The target is an XdhC and CoxI family protein from Actinomycetota, and the sequence used here may be just one domain of it. The binder is a 119-residue nanobody.

Target sequence: MTISERARQLLAARTPFVHARVVRAQPPASAYPGDEAILLADGTIEGFVGGQCAQNSVRKAALGALQAGESVLLRVLPDGDVHFPEAPGACVVVNPCLSGGALEIFLTRSCRRR

Starting nanobody: QVQLVESGGGLVQAGGSLRLSCAASGSISNIYRIGWYRQAPGKQRELVAAIYSDGGTTYADSVKGRFTISRDNAKNTVYLQMNSLKPGDTAVYYCNLIDTLSGKARDYWGQGTQVTVSS

In silico complex, binder last:
Amino acid sequence: MTISERARQLLAARTPFVHARVVRAQPPASAYPGDEAILLADGTIEGFVGGQCAQNSVRKAALGALQAGESVLLRVLPDGDVHFPEAPGACVVVNPCLSGGALEIFLTRSCRRR
Amino acid sequence: QVQLVESGGGLVQAGGSLRLSCAASGSISNIYRIGWYRQAPGKQRELVAAIYSDGGTTYADSVKGRFTISRDNAKNTVYLQMNSLKPGDTAVYYCNLIDTLSGKARDYWGQGTQVTVSS
Repeated sequence: MTISERARQLLAARTPFVHARVVRAQPPASAYPGDEAILLADGTIEGFVGGQCAQNSVRKAALGALQAGESVLLRVLPDGDVHFPEAPGACVVVNPCLSGGALEIFLTRSCRRR
Repeated sequence: QVQLVESGGGLVQAGGSLRLSCAASGSISNIYRIGWYRQAPGKQRELVAAIYSDGGTTYADSVKGRFTISRDNAKNTVYLQMNSLKPGDTAVYYCNLIDTLSGKARDYWGQGTQVTVSS
């Protein structure tokens, strides 16, 4: 089952989720631009948008996005370094566990009130 | 509000070329990234190519050297030149735009254009 098919199932079931999509990545991060995942309200991640180091940052941001009802451009950056161009709407989280890798992930809340 | 209109899809023989266009309209002020995704039936959607606000580009490994993304800022239009097409390139191609205006991030999707590569 693809991420797109899974998202459609969840929408039909009115189950809240967050769709995650890697927008940009810097090695040695293990994810690539275009990688996708779904994050459920219980913190479950289906798919792949980063290794274990990134997952906690992504999970926190996704739960926040689900509650706020807003999309988030999340940057998970290594300690001290910024390698991506300016993005005025980005939410930046410094995560030293990444060891020089960096991820930029677009988080979209799925649940609509109609 | 931003609307994206794709064009340039169609049927082409293997080895041929197509040029996709994505015209963006509406309240466009701070495009962070615009690019192309593709999805074939039963397959994961994949990023094909993207161009970022700093002019940087990214390509899927499967299309490097064959596809070129370019942007015409005067027309708010992004092009995907697809050369040396293979049957494995058959998919619906979607335009995607990420806007970061006013401290908020938004993404927009087109309706998609079919590309079919016959052997």

The site lies mainly on the target's strands, where charged Arg21, Arg24, Glu36, Arg75 and Glu104 mix with nonpolar Val23, Leu73 and Phe106. It also takes in the loop from Pro85 to Gly89 and the start of the N-terminal helix. The nanobody meets this surface with its three CDR loops and part of its framework. Numbering runs sequentially along each chain and follows no antibody scheme.

Every statement about binding here is inferred from predicted structures, and nothing has been measured. Each mutant is made from the running best, initially the starting nanobody, and compared with it.

## Mutant 1: p.Tyr52His

In CDR2, p.Tyr52His is expected to reduce affinity. The binder's Tyr52 lies against target Val23 and Arg24 and hydrogen bonds to the Val23 backbone. With histidine, the complex has no reliable predicted arrangement. The ring is still aromatic but shorter and more polar, so it probably cannot both cover this patch and reach the backbone.

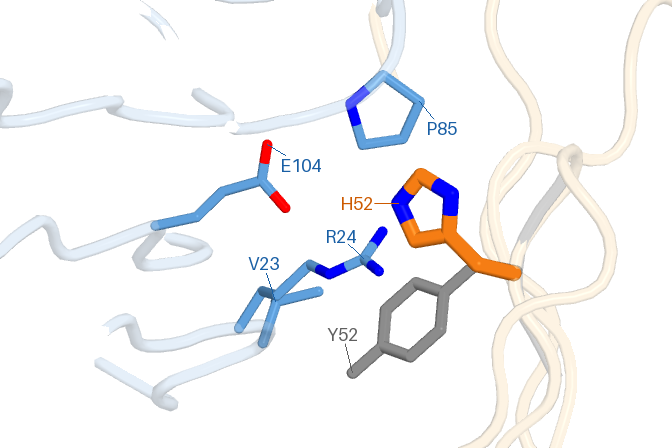
The p.Tyr52His mutant laid onto the earlier pose, with the old side chain gray, the new one orange, and target Val23, Arg24, Pro85 and Glu104 blue. Only one of the repeated predictions is pictured each time, with dashes for its possible hydrogen bonds; the text follows the consensus of the predictions, so the two can differ.

## Mutant 2: p.Tyr32Phe

The predicted effect of p.Tyr32Phe, in CDR1, is strongly negative. The binder's Tyr32 nestles among target Leu73, Pro85, Ala87 and Glu104, hydrogen bonding to Arg75 and Glu104. Phenylalanine removes only the hydroxyl, yet the model can no longer place the nanobody with confidence. That suggests the hydrogen bonds are essential, and that a ring alone leaves the charged target groups poorly satisfied.

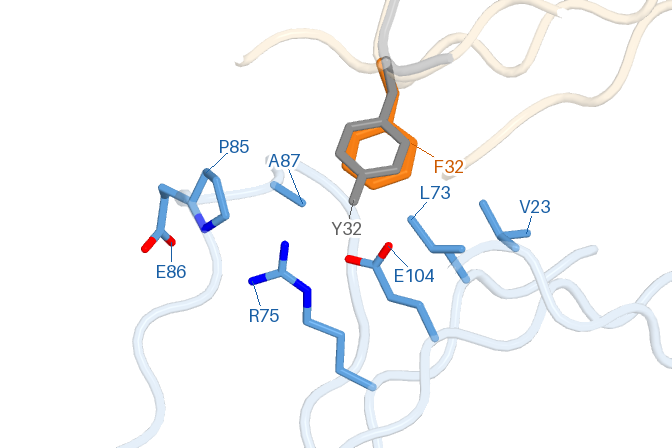
The p.Tyr32Phe substitution beside target Leu73, Arg75, Pro85, Ala87 and Glu104.

## Mutant 3: p.Tyr52Glu

With p.Tyr52Glu, the nanobody is expected to be a much weaker binder. A carboxylate might seem a good partner for target Arg24, but no dependable pose emerges. Glutamate gives up the ring that covers target Val23 and Arg24, and it cannot donate a hydrogen bond to a backbone carbonyl. Charge is apparently no replacement for what tyrosine does here.

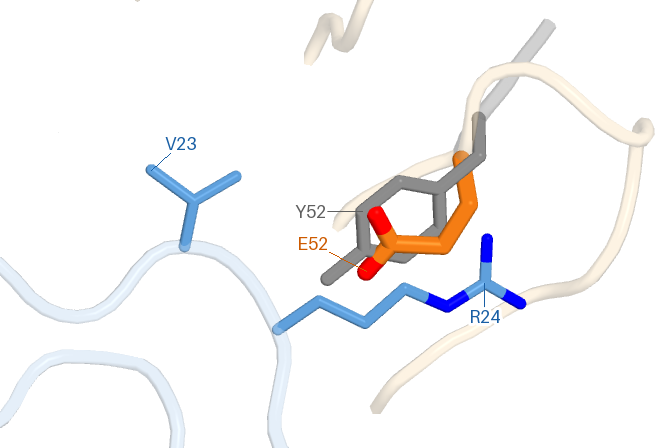
The p.Tyr52Glu mutant superposed on the earlier pose, with target Val23 and Arg24.

## Mutant 4: p.Arg106Glu

The CDR3 substitution p.Arg106Glu is expected to leave affinity about the same. The binder's Arg106 only grazes the target's Phe106, which happens to share its number, and glutamate does likewise. Tolerance of a full charge reversal suggests that this side chain mostly faces solvent. The running best keeps arginine.

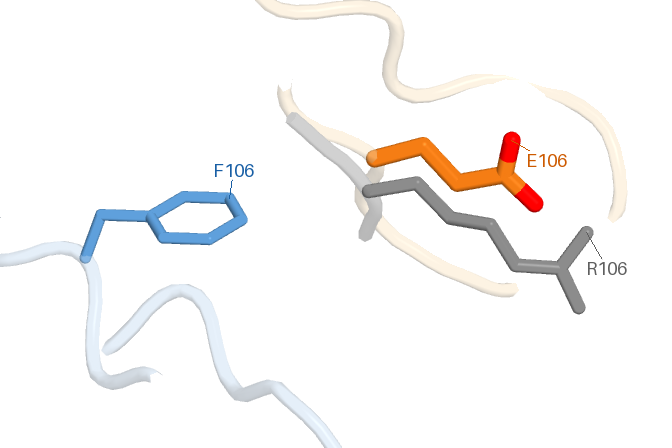
The binder's p.Arg106Glu substitution next to the target's Phe106.

## Mutant 5: p.Thr100Ile

Also in CDR3, p.Thr100Ile has a negative predicted effect. The binder's Thr100 brushes target Leu73, Ala87, Pro88 and Gly89, whereas isoleucine sits firmly against Ala87. The closer contact does not explain the loss. Possibly the extra bulk, or the missing hydroxyl, disturbs how CDR3 lies along the target loop.

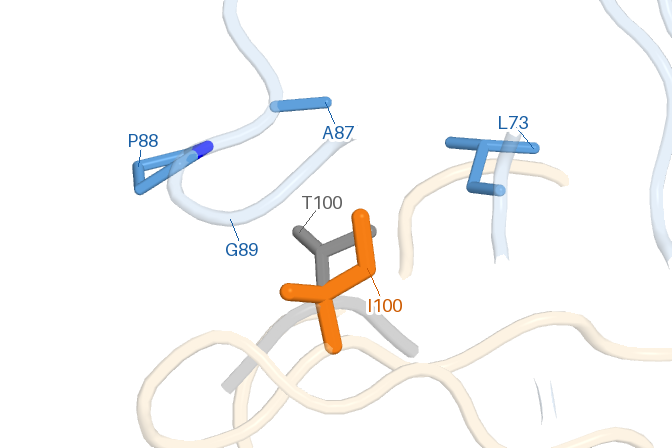
The p.Thr100Ile substitution with target Leu73, Ala87, Pro88 and Gly89.

## Mutant 6: p.Asp54His

The CDR2 substitution p.Asp54His is expected to reduce affinity sharply. The binder's Asp54 forms a salt bridge with target Arg24 and rests against Pro85. Histidine puts a bulkier, largely neutral ring in place of the negative charge, and the predicted docking becomes uncertain. Loss of the ion pair is the likeliest cause.

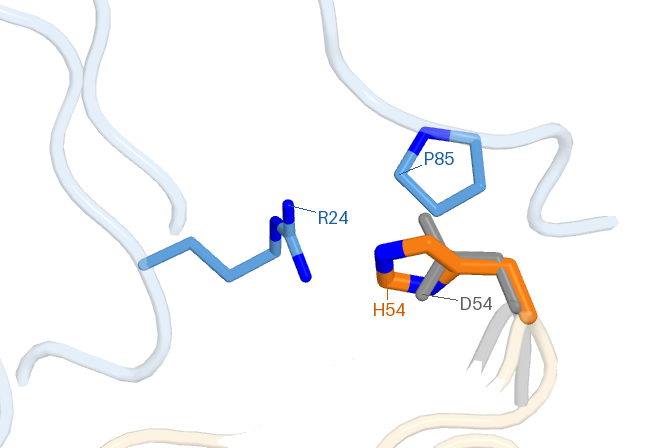
The p.Asp54His substitution near target Arg24 and Pro85.

## Mutant 7: p.Arg106His and p.Asp107Gly

Together, p.Arg106His and p.Asp107Gly are expected to give a weaker binder. In CDR3, Arg106 has little contact to lose, but its neighbor Asp107 makes a salt bridge with target Arg21 and leans on target Phe106. The double mutant has no trustworthy pose. Suspicion falls on the loss of the aspartate, although this pair cannot separate the two effects.

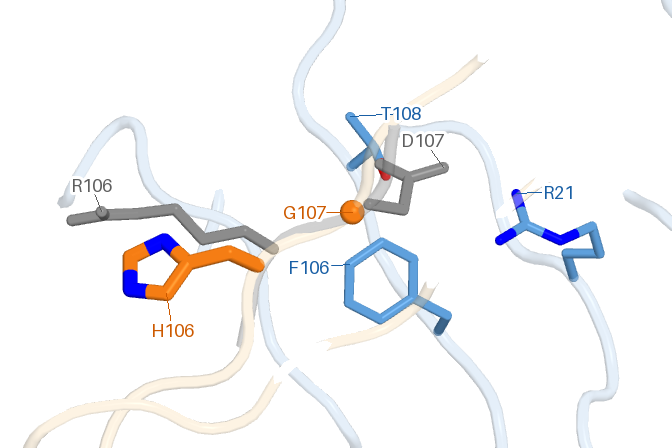
The binder's p.Arg106His and p.Asp107Gly substitutions with target Arg21, Phe106 and Thr108.

## Mutant 8: p.Asp54Glu

For p.Asp54Glu, the predicted effect is roughly neutral. Glutamate preserves both the salt bridge to target Arg24 and the contact with Pro85. Elsewhere, the binder's Tyr32 gains a hydrogen bond to target Arg24 but slips off Pro85, and binder Tyr37 stops packing against target Arg21. Set beside the histidine mutant, this suggests that position 54 needs a negative charge and can accommodate an extra methylene. Aspartate stays in the running best.

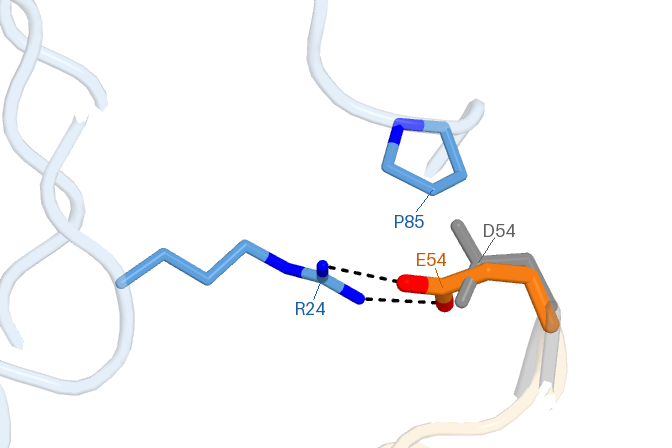
The p.Asp54Glu substitution with target Arg24 and Pro85.

## Mutant 9: p.Arg106Leu

Little change in affinity is expected from p.Arg106Leu. Like arginine, leucine only skims target Phe106. The binder's Thr100 now settles against target Pro88, and its Ala105 against target Phe106, but these additions bring no clear predicted gain. Positive, negative and nonpolar side chains thus fare alike at binder position 106, and the substitution is not kept.

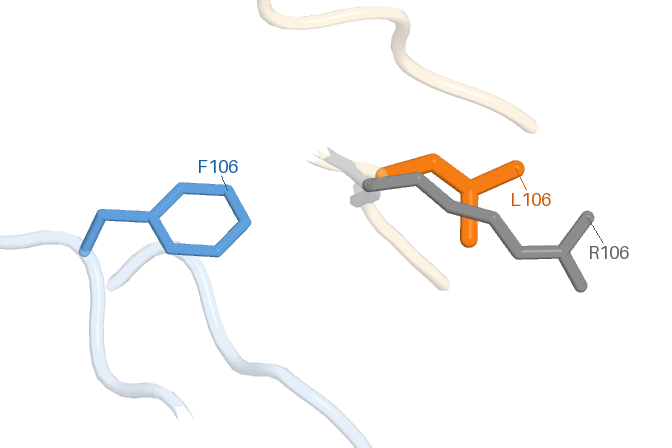
The binder's p.Arg106Leu substitution beside the target's Phe106.

## Mutant 10: p.Asp107Ala

The predicted effect of p.Asp107Ala is large and negative. Alanine cannot pair with target Arg21 and offers less surface to target Phe106, and the model fails to settle on a convincing complex. With binder Arg106 untouched this time, the loss can be traced to position 107, most plausibly to its missing carboxylate.

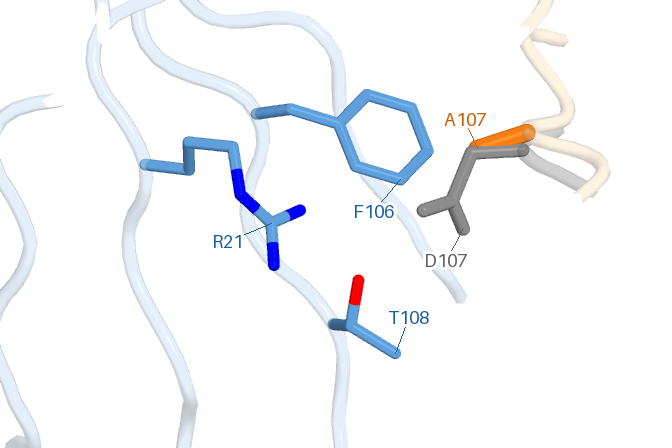
The p.Asp107Ala substitution with target Arg21, Phe106 and Thr108.

## Mutant 11: p.Tyr52Gln

A weaker binder is expected from p.Tyr52Gln. The nanobody adopts a different pose, in which Gln52 has no lasting contact with the target. Glutamine can donate hydrogen bonds, but it reproduces neither tyrosine's bond to the target Val23 backbone nor its packing on Val23 and Arg24. Taken with histidine and glutamate, this points to a need for tyrosine's combination of broad ring and distant hydroxyl.

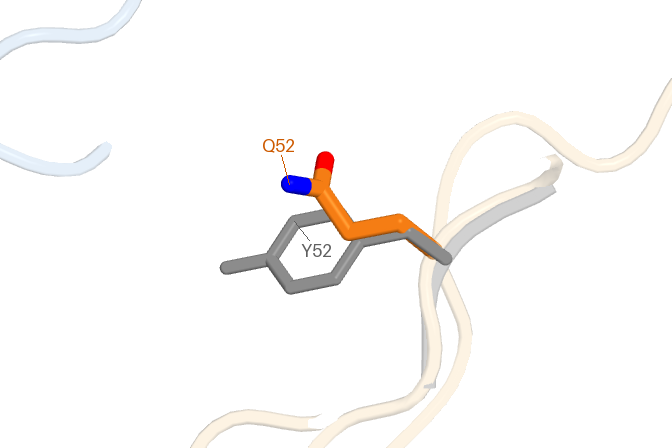
The p.Tyr52Gln substitution, with the earlier binder laid onto the new pose and no target residue near enough to draw.

## Mutant 12: p.Thr100Asn

The substitution p.Thr100Asn is expected to lower affinity. Threonine's light contacts with target Leu73 and the Ala87 to Gly89 stretch give way to an uncertain pose. Since nonpolar isoleucine and polar asparagine both fall short, polarity alone seems not to be the issue. Both are larger than threonine, so its compact shape may be what suits this spot.

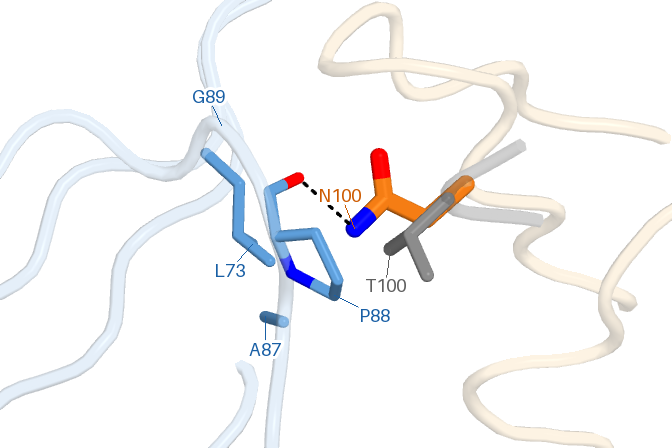
The p.Thr100Asn substitution near target Leu73, Ala87, Pro88 and Gly89.

## Mutant 13: p.Asp107Ser

With p.Asp107Ser, affinity is expected to fall steeply. Serine is small and polar, but it has no charge with which to replace the salt bridge to target Arg21, and the binding mode is left unresolved. A hydroxyl evidently rescues little, which strengthens the case that this arginine needs an acidic partner.

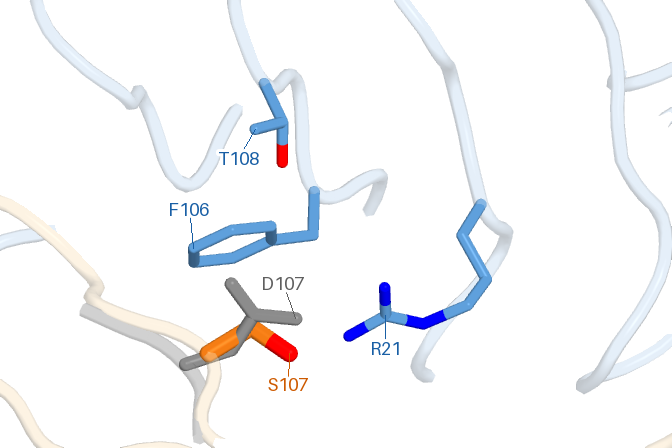
The p.Asp107Ser mutant overlaid on the earlier pose, with target Arg21, Phe106 and Thr108.

## Mutant 14: p.Gly56Ile

In CDR2, p.Gly56Ile is expected to enhance affinity. The binder's Gly56 makes no persistent contact, while isoleucine just reaches target Arg24, the residue already held by binder Tyr52 and Asp54. So light a touch hardly explains the gain by itself. The branched side chain may shelter those interactions or make the loop less flexible. This mutant becomes the running best.

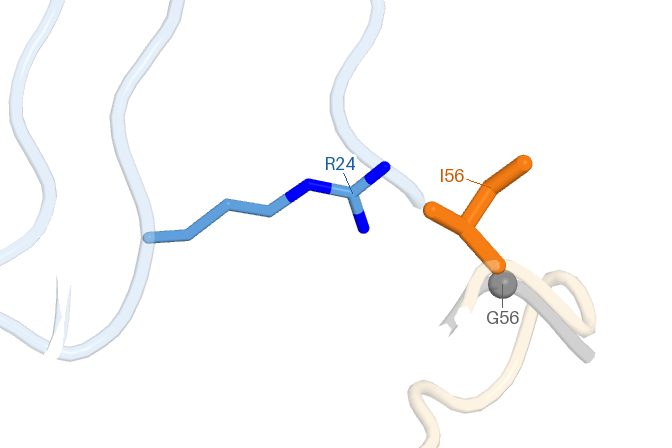
The p.Gly56Ile substitution beside target Arg24.

## Mutant 15: p.Asp107Glu

Made on the Ile56 background, p.Asp107Glu has a negative predicted effect. Glutamate keeps the salt bridge with target Arg21 and the packing against target Phe106, but the binder's framework Gln44 loses its hydrogen bond to the backbone of target Ile3. The longer side chain may nudge the whole nanobody out of register. Unlike position 54, this position seems sensitive to length as well as charge, and Asp107 stays.

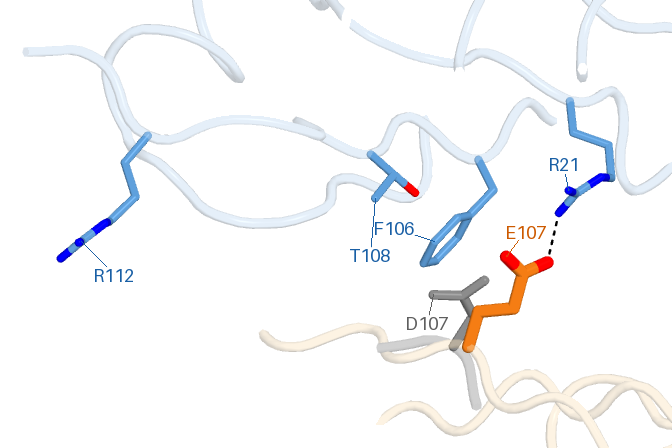
The p.Asp107Glu substitution with target Arg21, Phe106, Thr108 and Arg112.

## Mutant 16: p.Leu101Pro and p.Gly103Tyr

The CDR3 pair p.Leu101Pro and p.Gly103Tyr is expected to make a stronger binder. Where the binder's Leu101 only grazes target Pro88, Pro101 makes a main-chain hydrogen bond with the backbone of target Gly89. Proline has no amide hydrogen, so its carbonyl should be the acceptor. Binder Tyr103, like the glycine it replaces, just brushes target Pro88 and Gly89. This mutant alone cannot apportion the credit, and both substitutions join Ile56 in the running best.

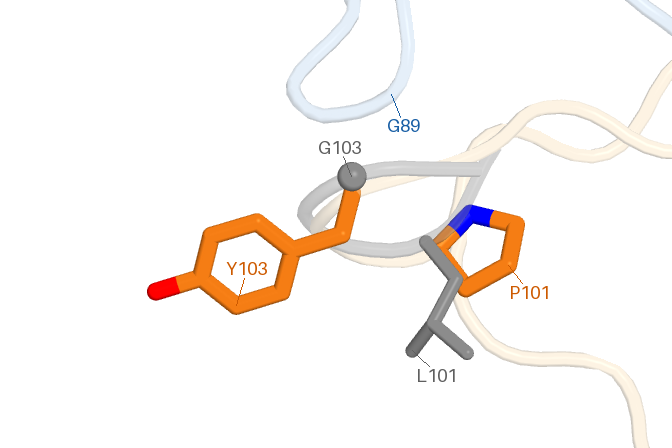
The p.Leu101Pro and p.Gly103Tyr substitutions with target Gly89.

## Mutant 17: p.Ile98Glu and p.Thr100Trp

Combining p.Ile98Glu with p.Thr100Trp is expected to reduce affinity greatly. In the running best, CDR3 Ile98 sits against target Val23 and Phe106, and Thr100 now rests on target Ala87. The mutant yields no credible pose. Glutamate brings a charge to a nonpolar patch, and tryptophan brings great bulk where smaller enlargements have already fared poorly. Either could be responsible, or both.

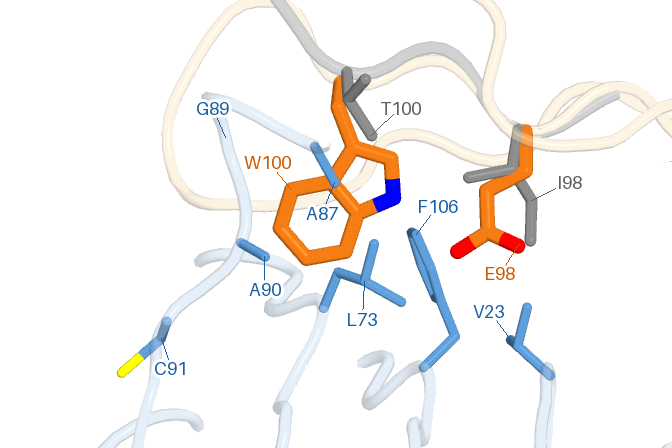
The p.Ile98Glu and p.Thr100Trp mutant laid onto the earlier pose, with target residues including Val23, Leu73, Ala87 and Phe106.

## Mutant 18: p.Pro101Leu

The predicted effect of p.Pro101Leu, which restores leucine while keeping Tyr103, is negative. The backbone hydrogen bond to target Gly89 disappears, leaving a glancing contact with Pro88. In the framework, binder Gln44 also loses its packing on target Ile3, and binder Leu47 its packing on target Gly34. This isolates a contribution from proline, which probably holds CDR3 in a shape that seats the whole nanobody better. Pro101 stays, while the value of Tyr103 remains unknown.

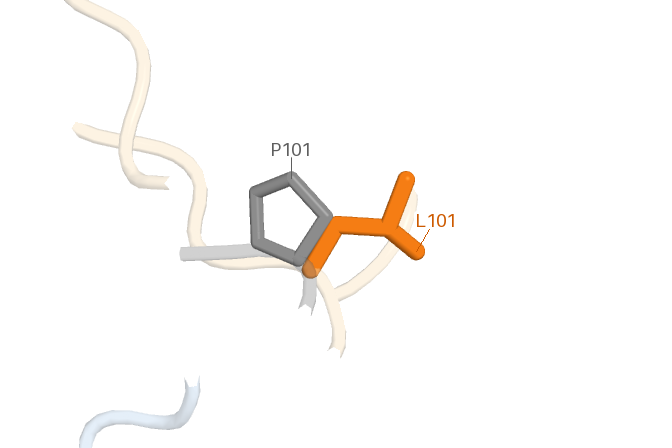
The p.Pro101Leu substitution, with no target residue close enough to appear.

## Mutant 19: p.Arg33Tyr

In CDR1, p.Arg33Tyr is expected to enhance affinity. The binder's Arg33 packs against target Val23 and, in the running best, hydrogen bonds to its backbone, but it also places a positive charge near target Arg21. Tyrosine keeps the packing and sheds both the hydrogen bond and the like-charge encounter, while binder Tyr32 regains contact with target Leu73. Relief of repulsion plausibly outweighs the lost bond, and the substitution is kept.

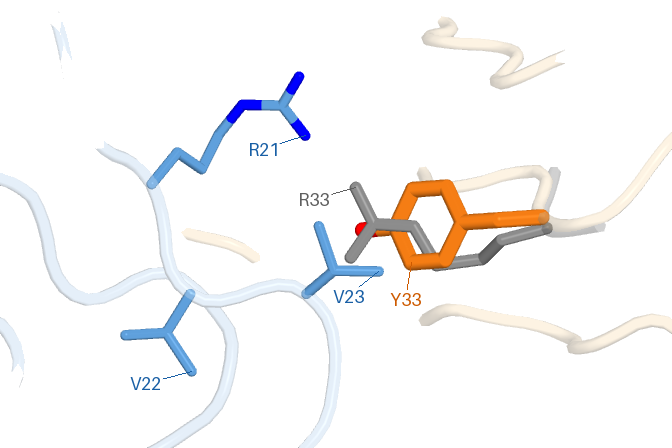
The p.Arg33Tyr substitution with target Arg21, Val22 and Val23.

## The final design and what the target wants

The best design overall carries p.Arg33Tyr, p.Gly56Ile, p.Leu101Pro and p.Gly103Tyr. It is expected to be a much stronger binder than the starting nanobody, and its interface is predicted with confidence.

Final nanobody: QVQLVESGGGLVQAGGSLRLSCAASGSISNIYYIGWYRQAPGKQRELVAAIYSDGITTYADSVKGRFTISRDNAKNTVYLQMNSLKPGDTAVYYCNLIDTPSYKARDYWGQGTQVTVSS

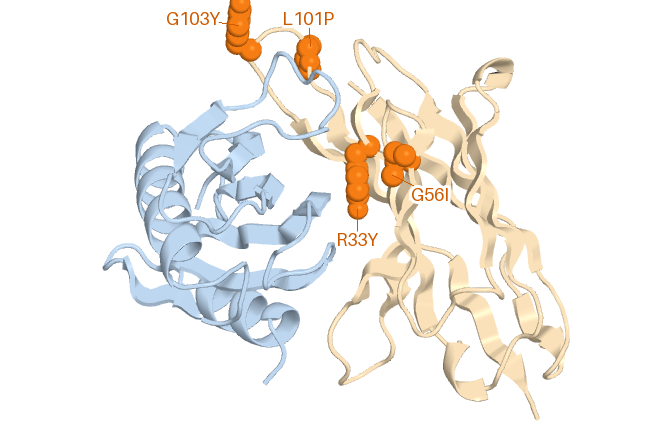
The whole final complex, with the target pale blue, the binder pale orange, and the side chains that differ from the start as orange spheres.

The predictions favor an acidic partner for each of the target's Arg21 and Arg24. For Arg21, that is aspartate specifically at binder position 107, while for Arg24 either aspartate or glutamate serves at position 54. They also favor tyrosine at binder position 32, whose hydroxyl engages target Arg75 and Glu104, and at position 52, which covers target Val23 and Arg24 and bonds to the backbone.

Around these anchors, the models prefer neutral tyrosine to arginine at binder position 33, isoleucine to glycine at 56, compact threonine at 100, and proline at 101 beside the target loop. Binder Ile98 suits target Val23 and Phe106, though it is never changed alone, and binder position 106 appears permissive. Framework Tyr37, Gln39, Gln44, Arg45, Leu47 and Trp109 also contact the target but remain untested.

What the predictions disfavor is neutralizing either of those acidic residues, lengthening Asp107, replacing Tyr32 or Tyr52, enlarging Thr100, or leaving a positive charge at binder position 33 next to the target's Arg21.